# Shaping a minibinder against an OB type 2 domain

The target is a transport-associated OB type 2 domain-containing protein.

Target sequence: MNRGNIEQVGSPLELYKSPRNLFVAGFIGSPKMNFVTGAYAQNLGADTIGVRPEHVLLSTESGDWQGRVNHAEHLGSDTFLHIEADGIGAITARGTGDFPARAGDTVYMTPDKNRIHKFNEKGTAIQ

Starting minibinder: HNYSSLSRRERERLLRILLRIFEALARAYKEAERNGASEELTNRIAFMAWRTERAMEEVLAAQ

Predicted structure:
Amino acid sequence: MNRGNIEQVGSPLELYKSPRNLFVAGFIGSPKMNFVTGAYAQNLGADTIGVRPEHVLLSTESGDWQGRVNHAEHLGSDTFLHIEADGIGAITARGTGDFPARAGDTVYMTPDKNRIHKFNEKGTAIQ
Amino acid sequence: HNYSSLSRRERERLLRILLRIFEALARAYKEAERNGASEELTNRIAFMAWRTERAMEEVLAAQ
Repeated sequence: MNRGNIEQVGSPLELYKSPRNLFVAGFIGSPKMNFVTGAYAQNLGADTIGVRPEHVLLSTESGDWQGRVNHAEHLGSDTFLHIEADGIGAITARGTGDFPARAGDTVYMTPDKNRIHKFNEKGTAIQ
Repeated sequence: HNYSSLSRRERERLLRILLRIFEALARAYKEAERNGASEELTNRIAFMAWRTERAMEEVLAAQ
């Protein structure tokens, strides 16, 4: 199986089944922001929060979210980890080149509270 | 959010509309970046695109 859905783009139905790939393809390069809904966002007073990959703090020991690394992607001098966070969803985080995590490893994530963007249900930014 | 009452043809039509909206938002994002737009504007466009993608996922899941 190749990286996600690209190898199977031979069918129009496959395109409709994987709209997240359209989102990534439409924004050239890595995603610019992670979006999180549910209880985590609600506890921050929002319907949805956004946090950029570089503002997701990574740890091997503790954090607000726990997940497993799907793969690492090298873009220039940065390494981006693609993580499936339990109860949260897919998260992209920027790691330092020496962060000790490989595919399959458990990692912890904490969005930097000073860099979170909050949105209400209508999509309006709130404080 | 309640797409299960739509026929298959209605869902396919909705998906095409949502895809056009998504593509327009992606173009708007690239143009805003090219023009040096504020982080607030580009983040809002990204959020709208993400909501459109979620809507498409919900339509697909209603089968």

All structures and binding outcomes here come from computer prediction, not from experiment.

## Contacts near target I28 and Y16

What happens with K30R, in the binder's first helix?

Result: Predicted affinity is about unchanged. K30 lies against target I28, whereas arginine keeps the charge but finds no lasting partner. That contact seems dispensable here, and the starting design remains the current lead.

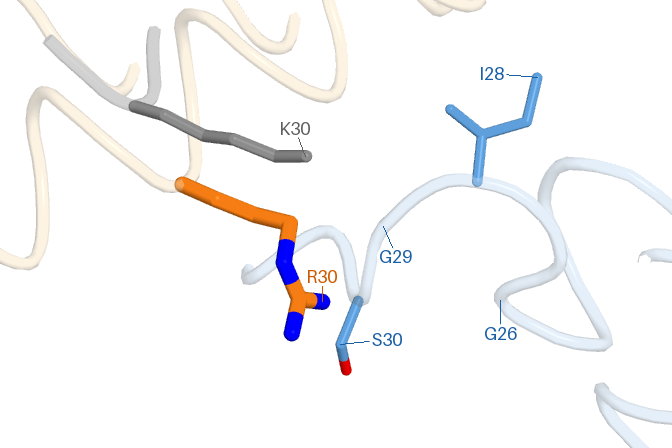
K30R near target I28, with the old side chain gray, the new one orange and target residues blue. Throughout, dashed lines are the polar contacts of just the one model drawn; only those that persist from model to model count as bonds in the text.

How do F22Y in helix 1 and L60I in helix 2 fare together?

Result: Computed binding holds level. These conservative mutations keep their partners, target F23 and Y16 respectively. Binder Y29 and A46 also reach target P31, without evident benefit, and neither mutation is kept.

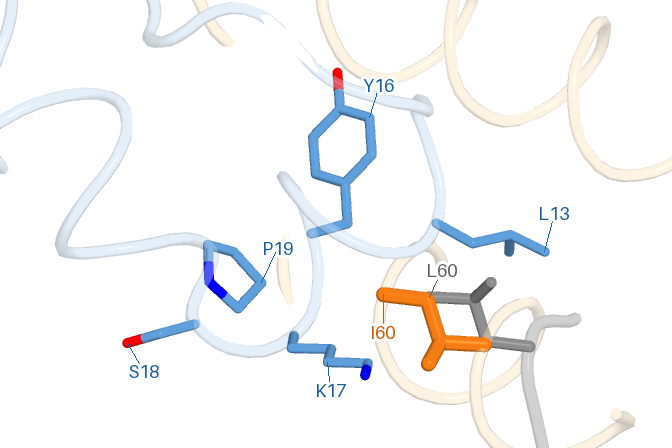
L60I beside target Y16 and P19.

What about R51E with L60F, both in helix 2?

Result: The variant roughly ties with the current lead by the score. R51 only grazes target E121, K122 and G123, so reversing its charge probably sacrifices little. F60 trades target Y16 for K17 and P19 as the binder shifts.

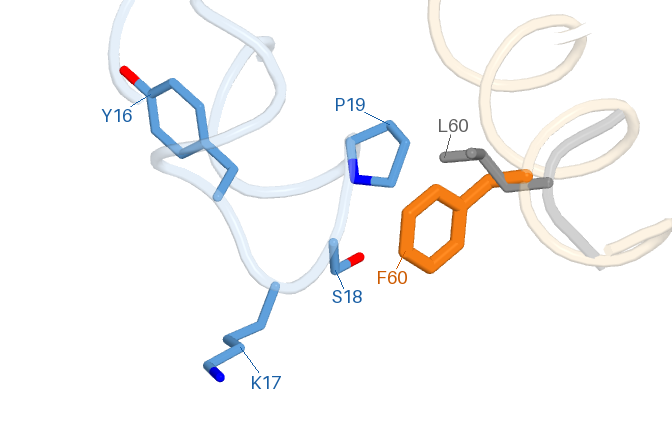
L60F with target Y16, K17 and P19.

## Helix 2 and the target's strands

How does the binder respond to E33Y and W50R?

Result: Predicted affinity falls, and the binder can no longer be placed reliably. In the current lead, E33 forms a salt bridge with target K32, while W50 rests on target F35, T37 and T48. Either loss could be responsible.

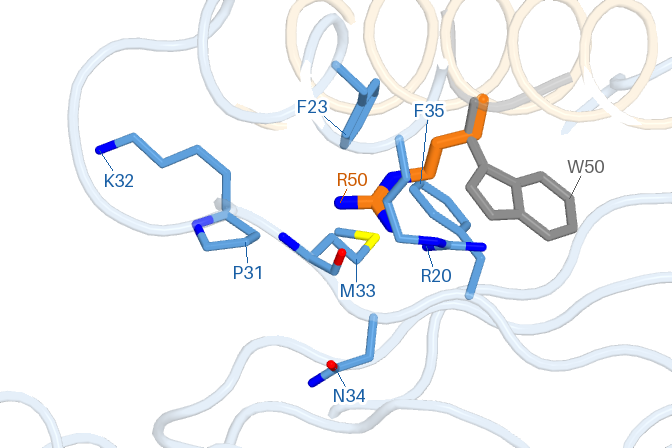
W50R laid onto the earlier design's pose, near target M33 and F35.

What do E39T and R44Q do in helix 2?

Result: Predicted binding barely moves. T39 gives up the salt bridge to target R52, while Q44 keeps the backbone hydrogen bond to target G123 and adds one to A125. The pose shifts and binder M56 reaches target Y16, so gains may offset losses.

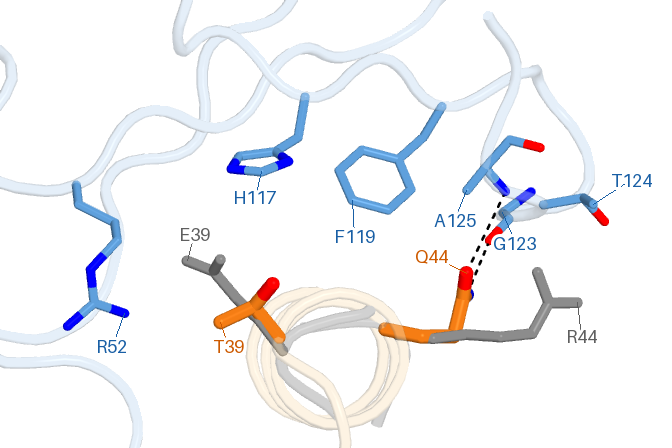
R44Q and E39T with target R52, G123 and A125.

What does W50V do on its own?

Result: It is expected to hurt binding, and the docking becomes uncertain. Valine is hydrophobic but probably too small to replace tryptophan's broad rings over target F35, T37 and T48.

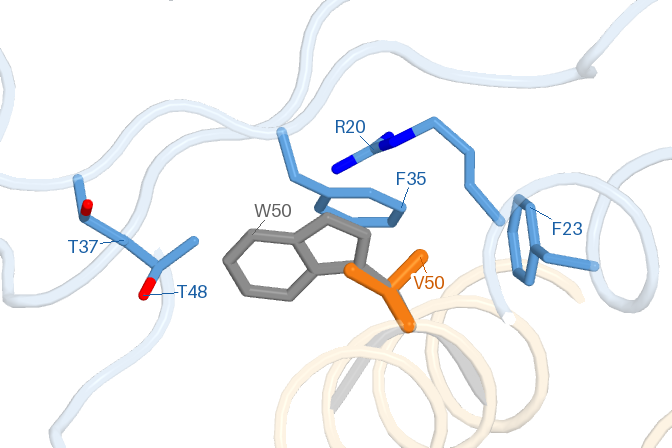
W50V laid onto the earlier design's pose, near target F35, T37 and T48.

## Side chains on both helices

Does A26G, in helix 1, change anything?

Result: Computed binding stays about the same. A26 has no persistent target partner, and glycine merely brushes target I28, so the lost methyl group seems to contribute little.

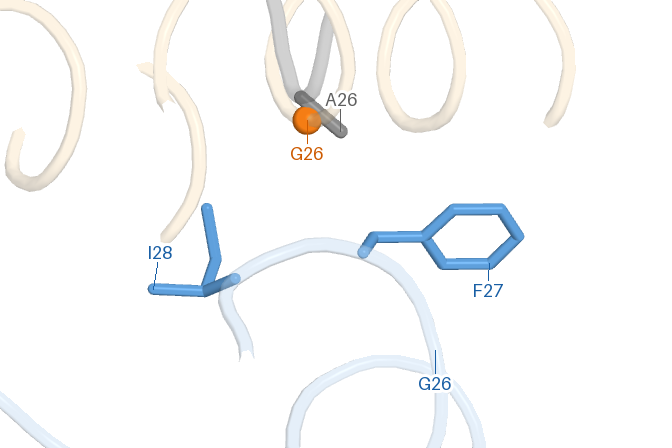
A26G near target G26, F27 and I28.

And W50Q?

Result: The variant is inferior by the score, with no dependable placement. Glutamine is longer than valine but polar, and offers target F35 no ring. Taken together, the position 50 variants suggest a need for a large aromatic surface.

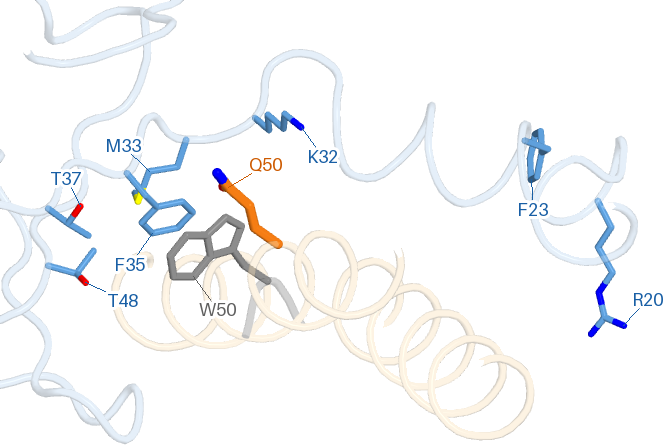
W50Q with target F35, T37 and T48.

How does L60F fare by itself?

Result: Predicted affinity is roughly level. Leucine touches target Y16, but this variant's placement is too uncertain to say what phenylalanine touches, so the tie deserves caution.

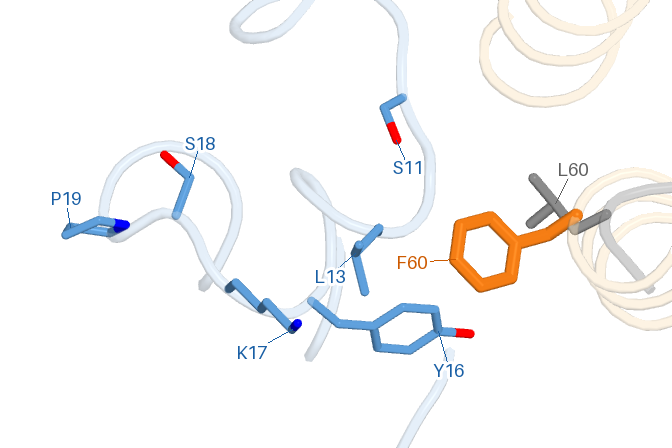
L60F near target Y16, K17 and P19.

## Around target Y16, R20 and F23

What follows from pairing R44Q with E53D?

Result: Computed binding shows little change. Q44 preserves the hydrogen bond to the target G123 backbone. E53 touches target P19 and holds R20 through a salt bridge and a backbone hydrogen bond, whereas the shorter aspartate only skims target Y16 and R20. The binder shifts, gaining contacts with target L15 and Y16 that may compensate. The starting design is still the current lead.

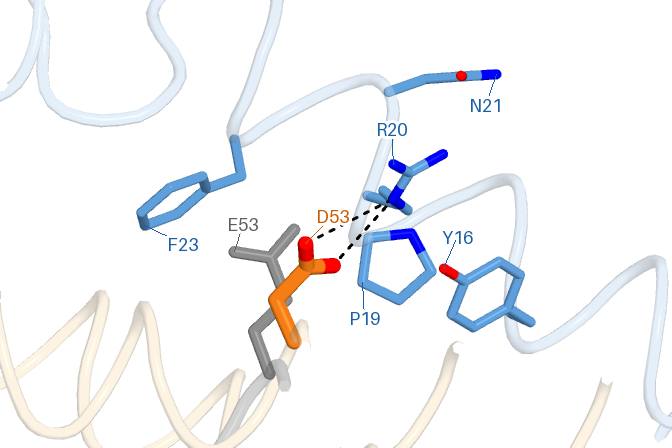
E53D beside target Y16, P19 and R20.

What happens with M56F, one turn along helix 2?

Result: Predicted affinity rises sharply. Methionine touches only target P19, while phenylalanine also reaches target Y16 and F23. A rigid ring plausibly suits this cluster of aromatic and proline rings better than a flexible chain. Helix 1 also gains contacts at target G26 and S30, although binder F47 loses target F119. M56F is carried forward in the new lead.

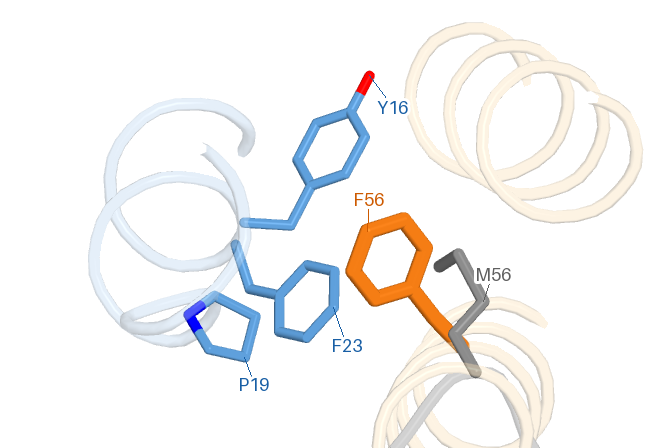
M56F with target Y16, P19 and F23.

What is the effect of R8D and L15A in helix 1?

Result: Computed binding goes down. D8 loses arginine's hydrogen bond to target S11, and A15 scarcely reaches target L13, where leucine touched both L13 and Y16. Helix 1 also loses contacts with target G26 and I28. Helix 2 gains some, apparently too little to compensate, and the pair is dropped.

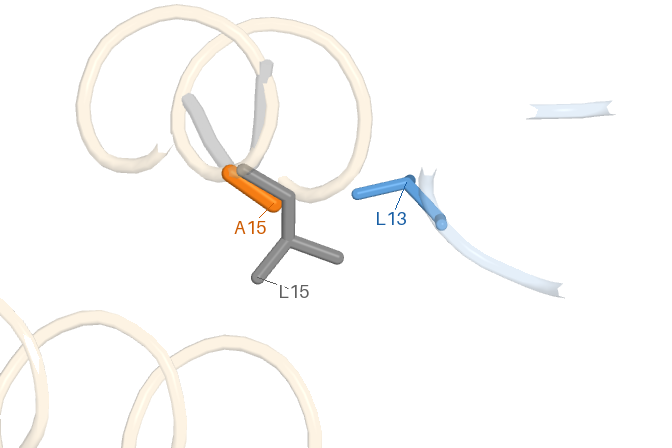
L15A near target L13, with the old binder laid onto the new pose.

## Positions 47 to 57 and their neighbors

How does F47L, in the middle of helix 2, compare?

Result: It is predicted to boost binding. Leucine keeps phenylalanine's contacts with target F35, T48 and G123 and adds F119, while binder R51 gains a salt bridge with target D47. The smaller side chain may let helix 2 settle more closely, although helix 1 loses some contacts. F47L joins M56F in the current lead.

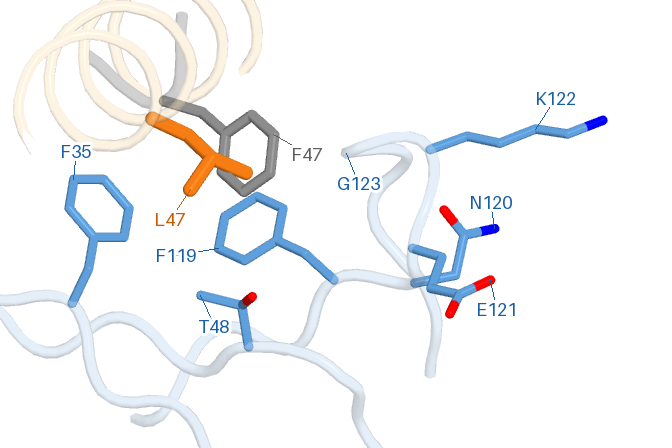
F47L with target F35, T48, F119 and G123.

What do R51Q and E53F bring?

Result: Predicted affinity falls. By now R51 pairs with target D47 and hydrogen-bonds to target T48 and the backbones of N120 and E121. Glutamine keeps none of this. F53 retains target F23 and adds P19. Losing the arginine network is the likelier cause, and would fit the earlier tolerance of R51E, when that network was absent.

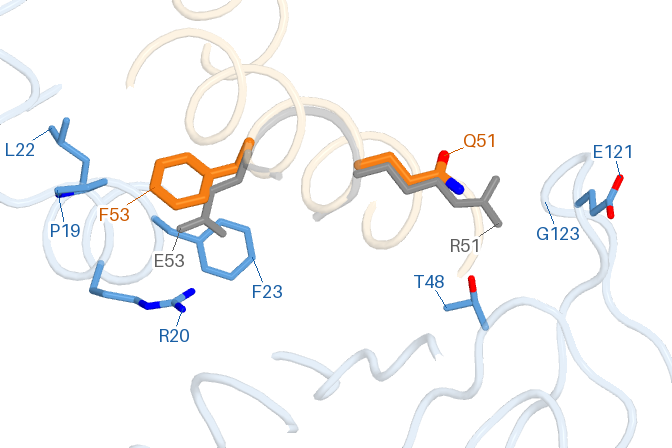
E53F and R51Q with target P19, F23, T48 and E121.

How about K30V with E57W?

Result: This variant is inferior to the current lead by the score. V30 loses target I28, and W57 lies against target L13 and Y16 instead of P19. The binder shifts, and its E53 leaves target F23. The bulky tryptophan may displace the helix, but its effect is not isolated.

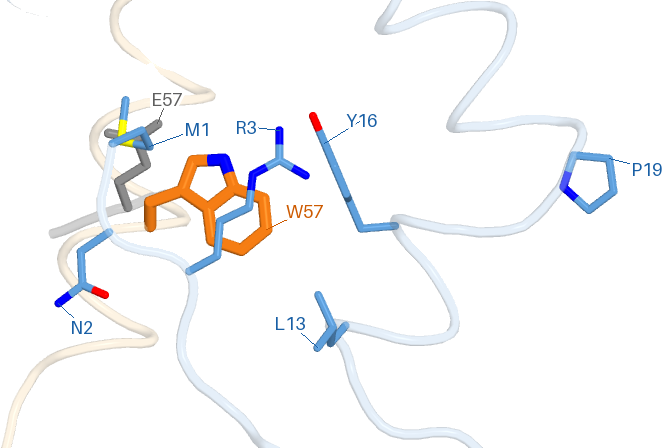
E57W near target L13, Y16 and P19.

## Around target P31, M33 and H117

What happens when N43A accompanies E53K in helix 2?

Result: Computed binding goes up. A43 keeps asparagine's contact with target M33 and adds H117, while K53 leaves target F23 without finding a stable partner. The pose shifts, bringing binder R16, F22 and Y29 against target Y16, S30 and P31 respectively. Small, helix-friendly alanine may allow a closer fit, but the credit cannot be divided. Both mutations enter the current lead.

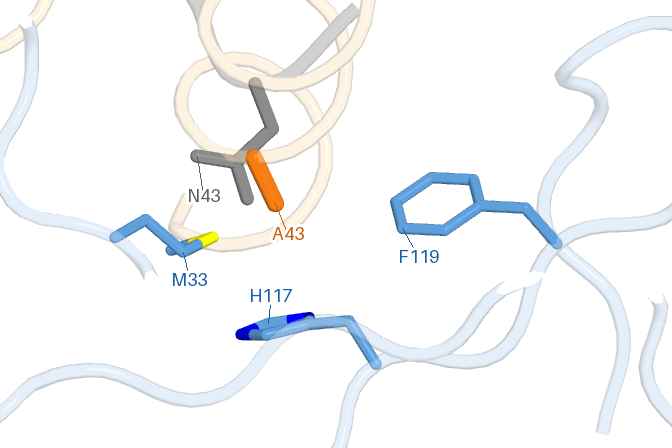
N43A with target M33, H117 and F119.

What comes of E39A and L47K?

Result: Predicted affinity drops steeply. A39 forfeits the salt bridge that E39 now makes with target R115. K47 still touches target F35 and F119, but puts a charge against their nonpolar rings, and binder R51 loses its bonds to target D47 and E121. Burying lysine is probably costly, though E39A may contribute too.

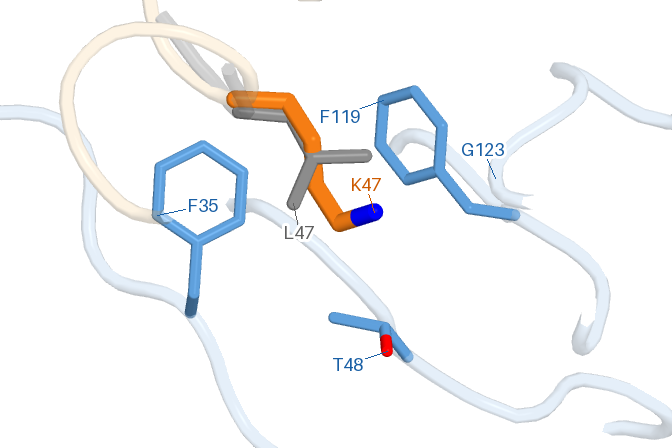
L47K with target F35, T48 and F119.

And what of Y29S with E57Q?

Result: The pair is predicted to diminish binding. S29 still touches target P31 but loses tyrosine's ring and its hydrogen bond to target R52. Q57 makes firmer contact with target F23. Meanwhile, binder E39 switches from target R115 to R52, and binder A46 leaves target M33. The missing tyrosine is a plausible cause, and the current lead stands.

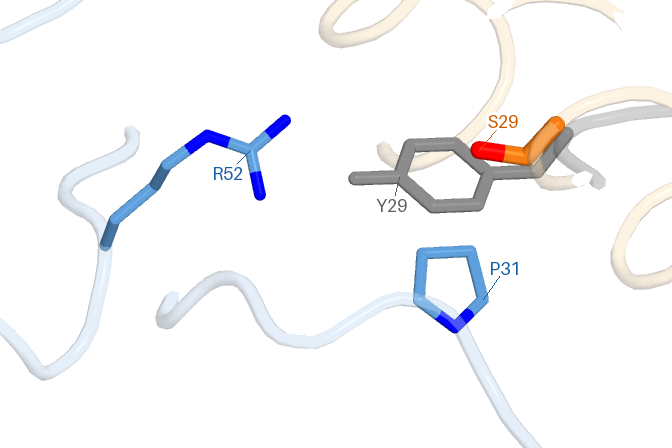
Y29S beside target P31 and R52.

## What the target wants

The best design carries N43A, F47L, E53K and M56F. It is far superior to the start by the score, and its interface is predicted with confidence.

Final minibinder: HNYSSLSRRERERLLRILLRIFEALARAYKEAERNGASEELTARIALMAWRTKRAFEEVLAAQ

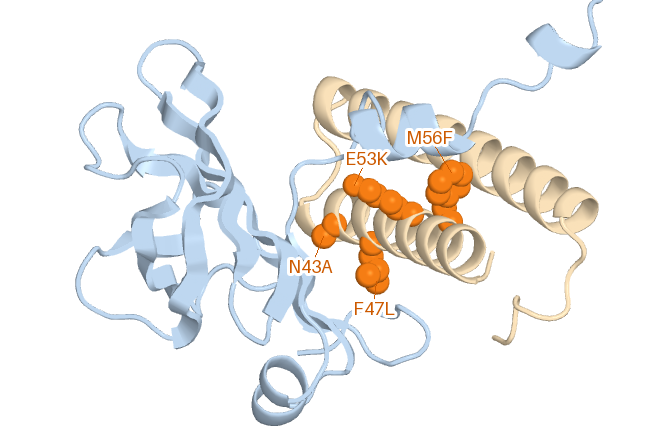
The whole final complex, with the target pale blue, the binder pale orange and side chains that differ from the start as orange spheres.

The predictions favor a hydrophobic face on helix 2: a large aromatic W50 over target F35 and T37, a medium-sized L47 against target F35 and F119, and an aromatic F56 at target F23. Each is supported by single mutations. A small A43 near target M33 and H117 also appears suitable, though it was tested only with E53K.

Around this core, the predictions favor R51 paired with target D47, and Y29 lying on target P31 while bonding to R52. Acidic E33 and E39 complement target R52 and R115. The evidence for these positions comes from paired mutations and is less certain.

The predictions argue against a small or polar residue at position 50, and probably against a charge at position 47. Removing R51 once it is engaged, trimming L15 or Y29, and adding bulk at position 57 also look risky. Positions 26, 44 and 60 appear more forgiving, at least in the starting design.